The target is glycine cleavage system H protein 1 from Pseudomonas aeruginosa.

Target sequence: MSKLRFTTDHEWLRQDDDGLLTVGITAYAQDALGDVVFVQLPELGEHAAGSEVAVLESVKAASNILMPLDGEVVAINDALPDAPELVNQDPLGEAWFFRFRPADAGAWEKLLDQAAYDRLLNANADA

Starting nanobody, numbered sequentially along the chain: QVQLVESGGGLVQPGRSLRLSCAASGYDISLRAMAWYRQAPGKQRELVASIASSGSTYYADSVKGRFTISRDNGKNTVYLQMNSLKPEDTAVYYCNVLLSAYWGQGTQVTVSS

Co-folded model of the target and the binder:
Amino acid sequence: MSKLRFTTDHEWLRQDDDGLLTVGITAYAQDALGDVVFVQLPELGEHAAGSEVAVLESVKAASNILMPLDGEVVAINDALPDAPELVNQDPLGEAWFFRFRPADAGAWEKLLDQAAYDRLLNANADA
Amino acid sequence: QVQLVESGGGLVQPGRSLRLSCAASGYDISLRAMAWYRQAPGKQRELVASIASSGSTYYADSVKGRFTISRDNGKNTVYLQMNSLKPEDTAVYYCNVLLSAYWGQGTQVTVSS
């Protein structure tokens, strides 16, 4: 069973068997966006952490997805631009965005685990 | 260390205007959509307006035509111009980097005679 880790930008990351990380947005993030109508995915190749790698547009908002860690994007989910509603329907499964090879394998340890992410969500709700 | 600091709230009479500002530090907002939310006492926080990095805007139906969101990436700042204020607009207003955990502490807006 692959464990997920998270960013403060509501991305999930899954560590795959081939050393790649798969990235998507959390159920919280898709709910906050509302109905997604447009997805633009990254170019393959090197991306610095914090750079823009995707664009999401919904009926309520448009926002960028930032690269979570330094690394090389090696695959994108070609189904998403044709069916952006998958982001709402199956955000942790079919609506993965891209896969990348992290430049530093140790960077995985810096990400939020599920408990830390849950605490983050609870802290924001009680603002 | 990311900070979002809202300002410009206050007590005003119905029909008046206020302009809220959200100054960001430790984070470059130019690549992110920014949003204003509000929360009235006992209610859930609701999205009021958002502005994409491209400049595209969204408004909740309750504020369309009265509120204008804008951004100044050079000052790393987002604004909410609130015209024709109503008692129903009374709330704490929060700035947010959309799709992130970065929130301001909020600024109180009270619309009352």
């Amino acid at each position: 069973m692959s464990k997920l880790r998270f960013t403060t930008d509501h991305e999930w990351l899954r560590q795959d068997d081939d050393g790649l990380l798969t990235v998507g947005i959390t159920a919280y993030a898709q709910d906050a966006l509302g109905d997604v109508v447009f997805v633009q995915l990254p170019e393959l190749g090197e991306h610095a952490a914090g750079s823009e790698v995707a664009v999401l547009e919904s009926v309520k908002a448009a926002s960028n997805i930032l690269m979570p860690l330094d690394g090389e994007v090696v695959a994108i989910n070609d189904a998403l631009p044709d069916a952006p509603e998958l982001v709402n329907q199956d955000p942790l499964g079919e609506a993965w965005f891209f896969r990348f090879r992290p430049a530093d394998a140790g960077a995985w340890e810096k990400l939020l685990d599920q408990a830390a992410y849950d605490r983050l969500l609870n802290a924001n709700a009680d603002a | 260390q990311v900070q979002l600091v809202e300002s410009g709230g206050g007590l005003v009479q119905p029909g008046r205007s206020l302009r809220l500002s959200c100054a960001a530090s430790g984070y470059d907002i130019s690549l992110r959509a920014m949003a204003w939310y509000r929360q009235a006492p006992g209610k859930q926080r609701e999205l009021v307006a958002s502005i994409a990095s491209s400049g595209s805007t969204y408004y909740a139906d309750s504020v369309k035509g009265r509120f204008t969101i804008s951004r100044d990436n050079g000052k790393n700042t987002v604004y909410l111009q609130m015209n024709s204020l109503k008692p129903e607009d009374t709330a704490v207003y929060y700035c947010n980097v959309l799709l992130s955990a970065y929130w301001g502490q909020g600024t109180q807006v009270t619309v009352s005679s």

Every structure and outcome here is a model's prediction, plausible but never checked by measurement.

## Trial 1: position 99

We begin in the nanobody's CDR3 with L99→W, and the modelled interface deteriorates. The leucine rests against the target's A29, L33 and S63, two of them hydrophobic helix residues. With tryptophan, the model cannot place the binder reliably. The indole is probably too bulky for this spot.

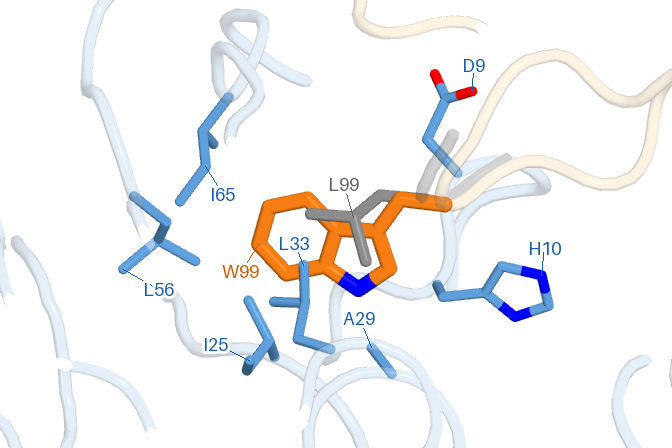
L99→W near target A29, L33 and I65, with the old side chain gray, the new one orange and target residues blue. Here and below, any dashes link polar atoms that lie close in one sampled model; only those that persist from model to model count as bonds in the text.

## Trial 2: position 102

Y102→R, also in CDR3, underperforms in silico. The tyrosine hydrogen-bonds to T8 in a target loop, whereas the arginine variant has no dependable pose. Arginine can donate hydrogen bonds too, but a flexible, charged chain may be a poor substitute for a rigid ring.

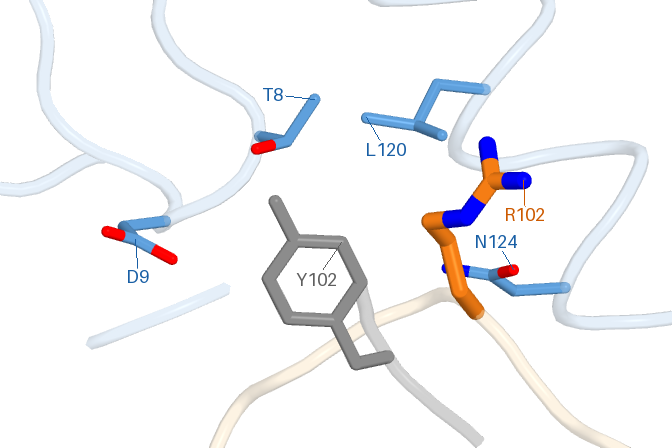
Y102→R laid onto the earlier design's pose, near target T8, D9, L120 and N124.

## Trial 3: position 52

With A52→L in CDR2, the modelled interface gets worse. The small alanine sits against the target's A62, and leucine leaves the docking uncertain. Two alanines in contact suggest a close approach, with little room for three more carbons.

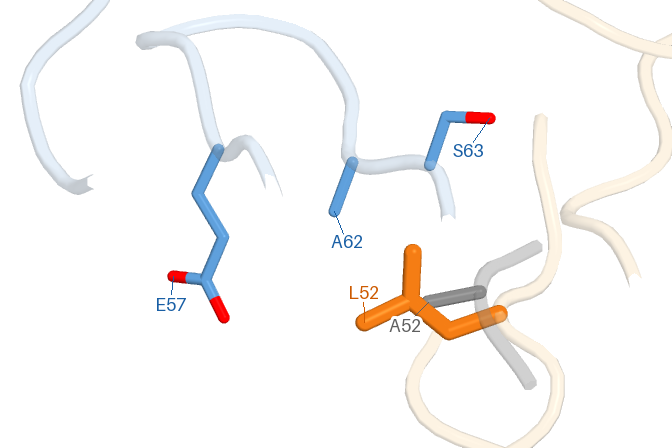
A52→L beside target E57, A62 and S63.

## Trial 4: position 102

Y102→E underperforms the starting design in silico. The tyrosine's hydrogen bond to target T8 gives way to a complex the model cannot settle on. Since both charges fare poorly here, the loss of the neutral aromatic ring is a likelier cause than the sign of the charge.

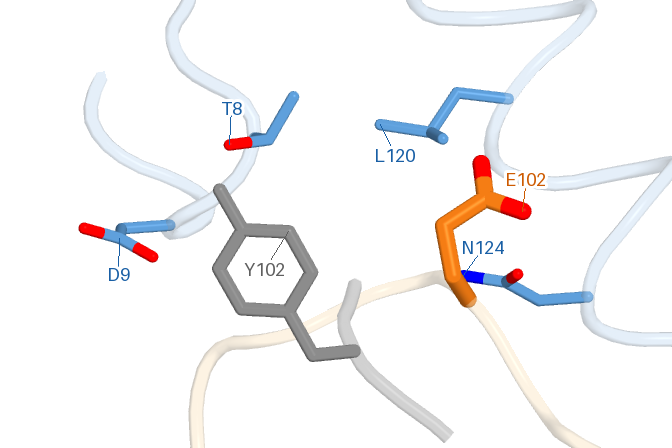
Y102→E laid onto the earlier design's pose, near target T8, D9, L120 and N124.

## Trial 5: position 53

Now take S53→N in CDR2: the modelled interface improves, and this becomes the current lead. Serine only grazes the target's N64, while the longer asparagine brushes both N64 and E52. Elsewhere, the binder's R32 gains a hydrogen bond to N64, and its Y58 now leans on target A62. With such light direct contact, the benefit may come partly from these neighbouring adjustments.

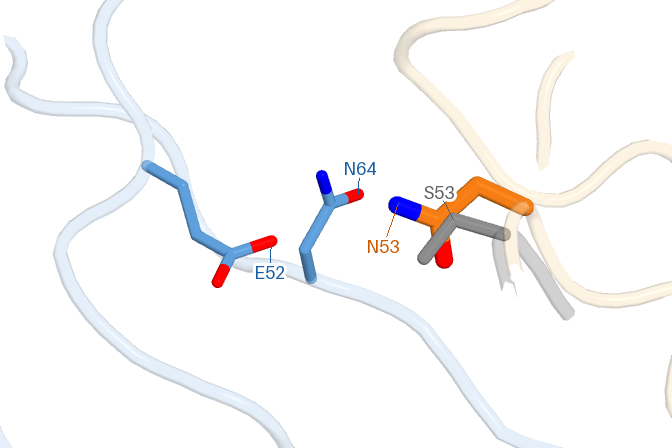
S53→N next to target E52 and N64.

## Trial 6: position 33

A33→S in CDR1 underperforms the current lead by a wide margin in silico. The binder's alanine lies against target S63, and with serine no trustworthy arrangement emerges. Only a hydroxyl has been added, but burying one without a good partner is costly, which may be the trouble here.

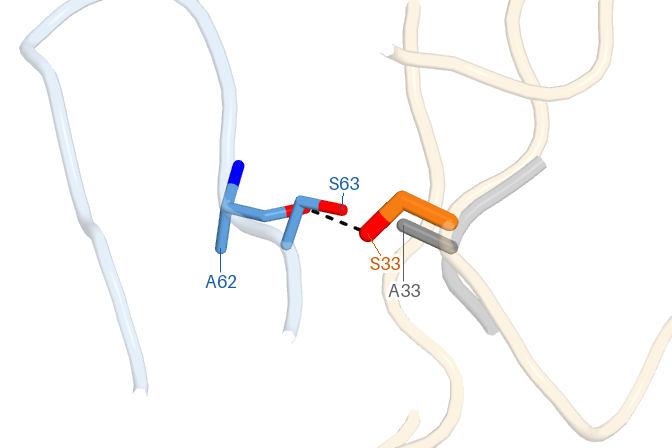
A33→S beside target A62 and S63.

## Trial 7: position 102

Y102→R returns, this time on the lead carrying N53, and the modelled interface deteriorates sharply. The arginine variant again lacks a reliable pose. Yet in this lead the tyrosine makes only glancing contact with target T8, so contacts do not explain the drop. The ring may help hold CDR3 in shape.

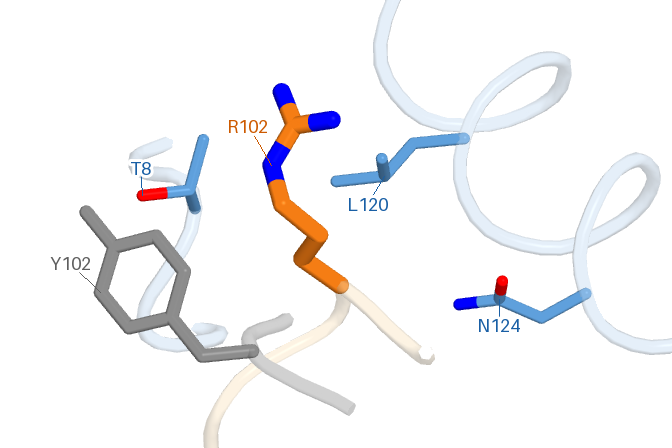
Y102→R near target T8, L120 and N124.

## Trial 8: position 100

S100→Y in CDR3 brings a steep deterioration of the modelled interface. The serine hydrogen-bonds to target H10 through its backbone; with tyrosine, the binder's placement becomes unclear. In principle any residue here could offer that backbone, but a large side chain may keep it from getting close enough.

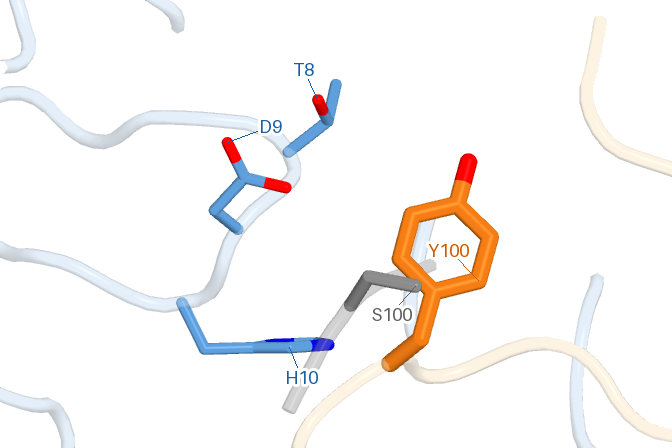
S100→Y alongside target T8, D9 and H10.

## Trial 9: position 58

In silico, Y58→N in CDR2 underperforms badly. The binder's tyrosine spreads across target K60, A61 and A62, where a loop runs into a strand. The asparagine variant yields no convincing complex, plausibly because a short amide cannot cover the same surface as the ring.

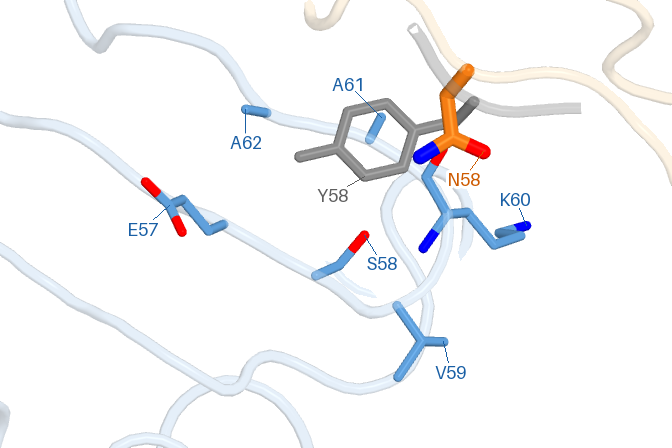
Y58→N beside the target stretch from E57 to A62.

## Trial 10: position 32

The modelled interface deteriorates greatly with R32→W in CDR1. The binder's arginine has three jobs: a salt bridge with target D9, a hydrogen bond to N64 and packing against L66. With tryptophan, the model loses confidence in the pose. An indole could offer hydrophobic contact, but it has no positive charge for the aspartate, a likely reason for the result.

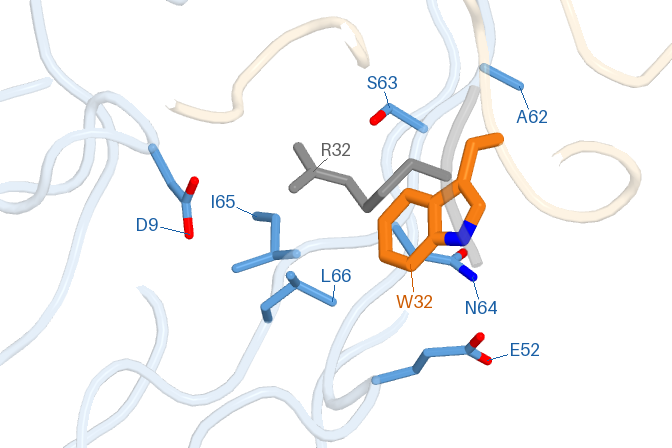
R32→W near target D9, N64 and L66.

## Trial 11: position 99

L99→F heavily underperforms the current lead in silico. Leucine nestles against target A29, L33 and S63, while phenylalanine, like tryptophan, gives no secure docking. Both rings are hydrophobic, so size and shape probably matter here, with a branched aliphatic chain fitting best.

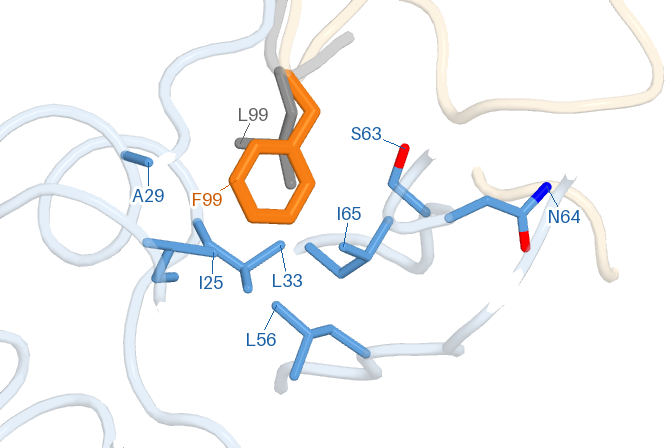
L99→F among target residues including A29, L33 and S63.

## Trial 12: position 98

One residue earlier in CDR3, L98→F improves the modelled interface, and the mutation joins N53 in the current lead. Leucine reaches only target S63. Phenylalanine keeps that contact and extends to L33 and A61, bridging a helix and a strand. The binder's S100 loses its backbone hydrogen bond to H10, but the broader packing seems to outweigh that. Notice how differently the same substitution fares at adjacent positions.

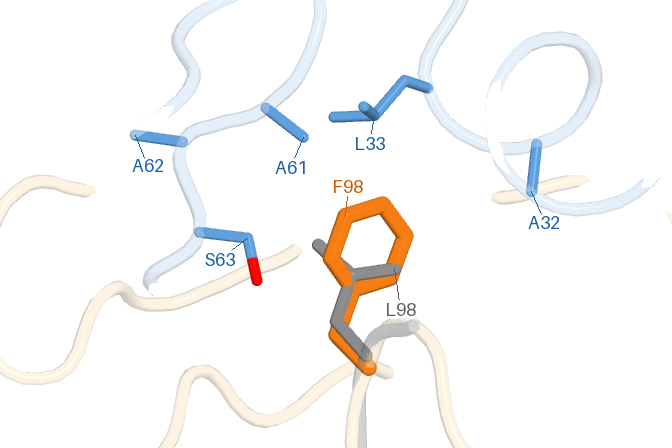
L98→F near target L33, A61 and S63.

## Trial 13: position 101

A101→V in CDR3 outperforms the current lead in silico and is carried forward. Valine preserves alanine's backbone-to-backbone hydrogen bond with target T8 and its packing on T8 and L120, and adds a hydrogen bond from its own backbone to N124. The binder's S100 also recovers its bond to H10, and Y102 settles against T8. Valine's side chain cannot hydrogen-bond, so its extra methyl groups presumably help by seating the loop better.

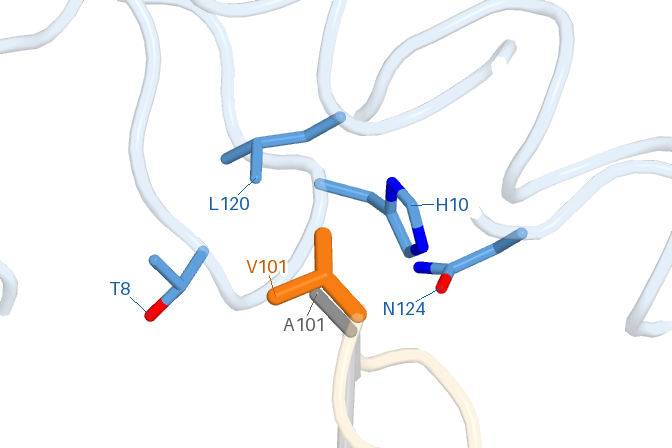
A101→V near target T8, H10, L120 and N124.

## Trial 14: position 31

Back in CDR1, L31→Y makes the modelled interface deteriorate. Both residues use their backbone to hydrogen-bond to target N64, so the ring adds no contact. Meanwhile the binder loses two hydrogen bonds, from R32 to target N64 and from N53 to target E52. The larger side chain may be nudging its neighbours out of position.

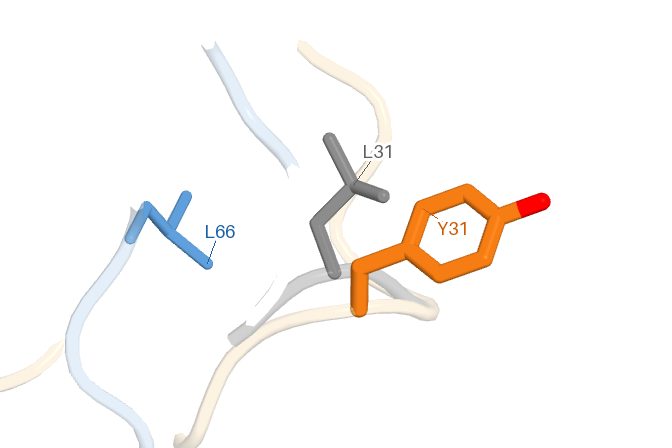
L31→Y with target L66.

## Trial 15: position 53

The reversion N53→S underperforms in silico. In the current lead, the asparagine now forms a hydrogen bond with target E52, whereas serine just skims N64. The amide's extra reach probably matters, and asparagine has now come out ahead of serine in two backgrounds.

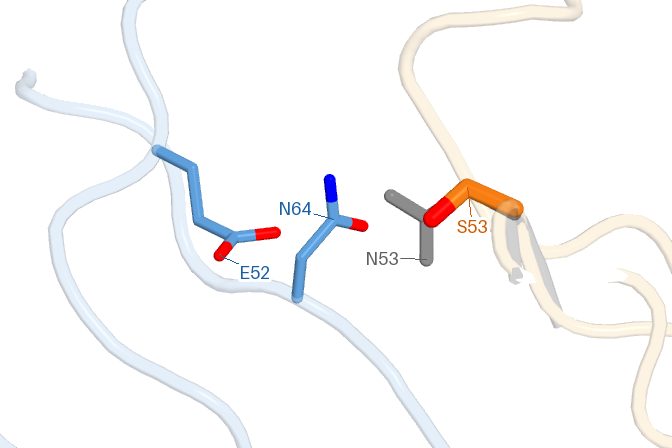
N53→S next to target E52 and N64.

## Trial 16: position 100

With S100→K, the modelled interface deteriorates severely. The serine's backbone bonds to target H10, while the lysine variant cannot be positioned with any certainty. You might expect lysine to suit the nearby acidic D9 of the target, but this outcome and tyrosine's together suggest a lack of room.

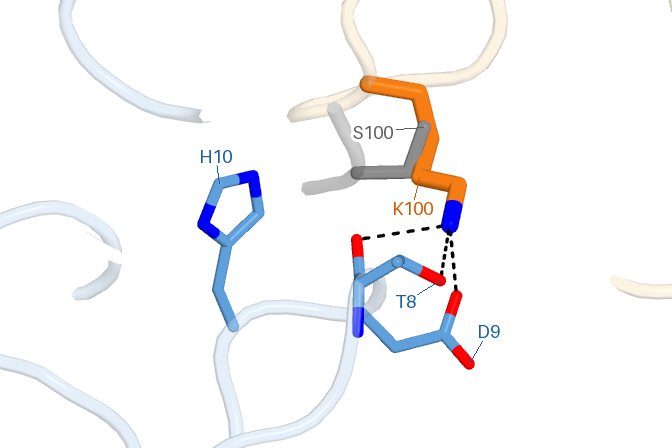
S100→K alongside target T8, D9 and H10.

## Trial 17: position 58

Y58→L underperforms the current lead dramatically in silico. Here the binder's tyrosine hydrogen-bonds to target E57 as well as covering K60, A61 and A62. Leucine leaves the pose unresolved. Neither a polar amide nor an aliphatic chain stands in for tyrosine, which suggests a need for its broad ring and long reach.

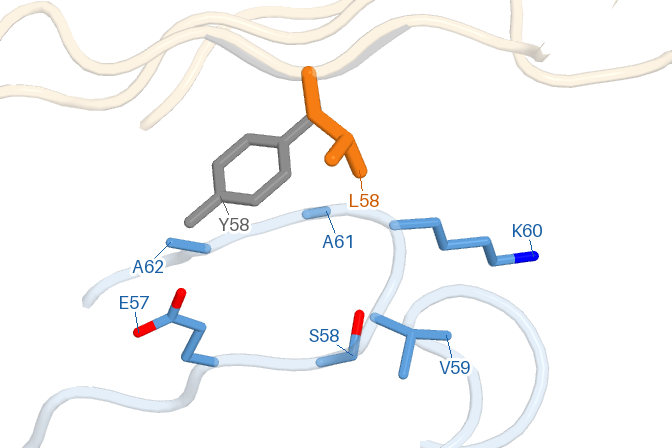
Y58→L laid onto the earlier design's pose, beside target residues E57 to A62.

## Trial 18: position 98

For F98→W, the deterioration of the modelled interface is large. Phenylalanine contacts target L33, A61 and S63, but tryptophan produces no credible binding arrangement. The space seems to have a size limit: leucine underfills it, one ring fits, and two fused rings overfill it.

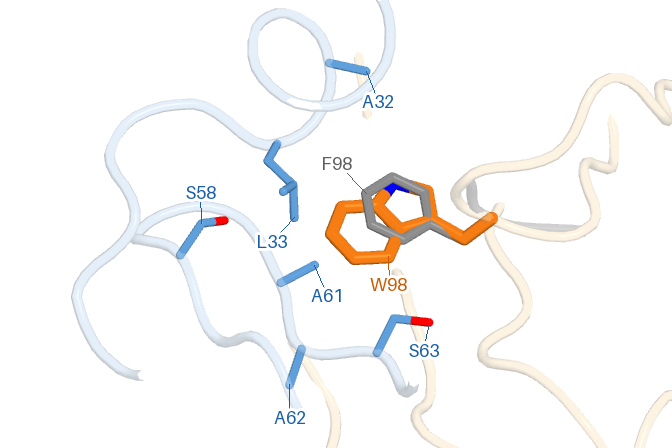
F98→W near target L33, A61 and S63.

## What this target wants

The best design overall is the one from trial 13, carrying S53→N + L98→F + A101→V. It far outperforms the starting nanobody in silico, and its interface is predicted with confidence.

Final sequence: QVQLVESGGGLVQPGRSLRLSCAASGYDISLRAMAWYRQAPGKQRELVASIANSGSTYYADSVKGRFTISRDNGKNTVYLQMNSLKPEDTAVYYCNVFLSVYWGQGTQVTVSS

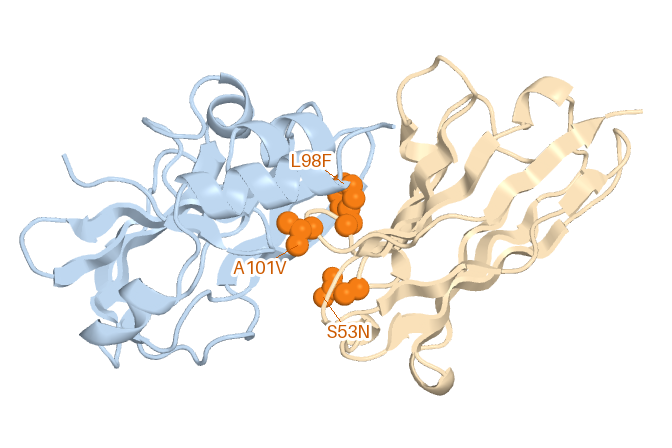
The whole final complex, with the target pale blue, the binder pale orange and the side chains that differ from the start as orange spheres.

The predictions favor a CDR3 sized closely to the target's surface. That means phenylalanine at binder position 98 against target L33, A61 and S63, and leucine at 99 against target A29 and L33. A small serine at 100 and valine at 101 go with backbone hydrogen bonds to target H10, T8 and N124, and tyrosine is preferred at 102, beside T8.

In the other loops, the predictions favor arginine at binder position 32 for target D9 and N64, asparagine at 53 for target E52, and tyrosine at 58 for target E57 and K60 to A62. Alanines suit binder positions 33 and 52, close against the target's strand, and leucine is preferred to tyrosine at 31. The framework residues R45, L47 and W103 also touch the target, though none was varied.

The predictions argue against extra bulk at binder positions 31, 52, 99 and 100, tryptophan at 32 or 98, a hydroxyl at 33, a charge at 102, and giving up the ring at 58. They favor modest enlargements where there appears to be room, with the surrounding polar contacts preserved.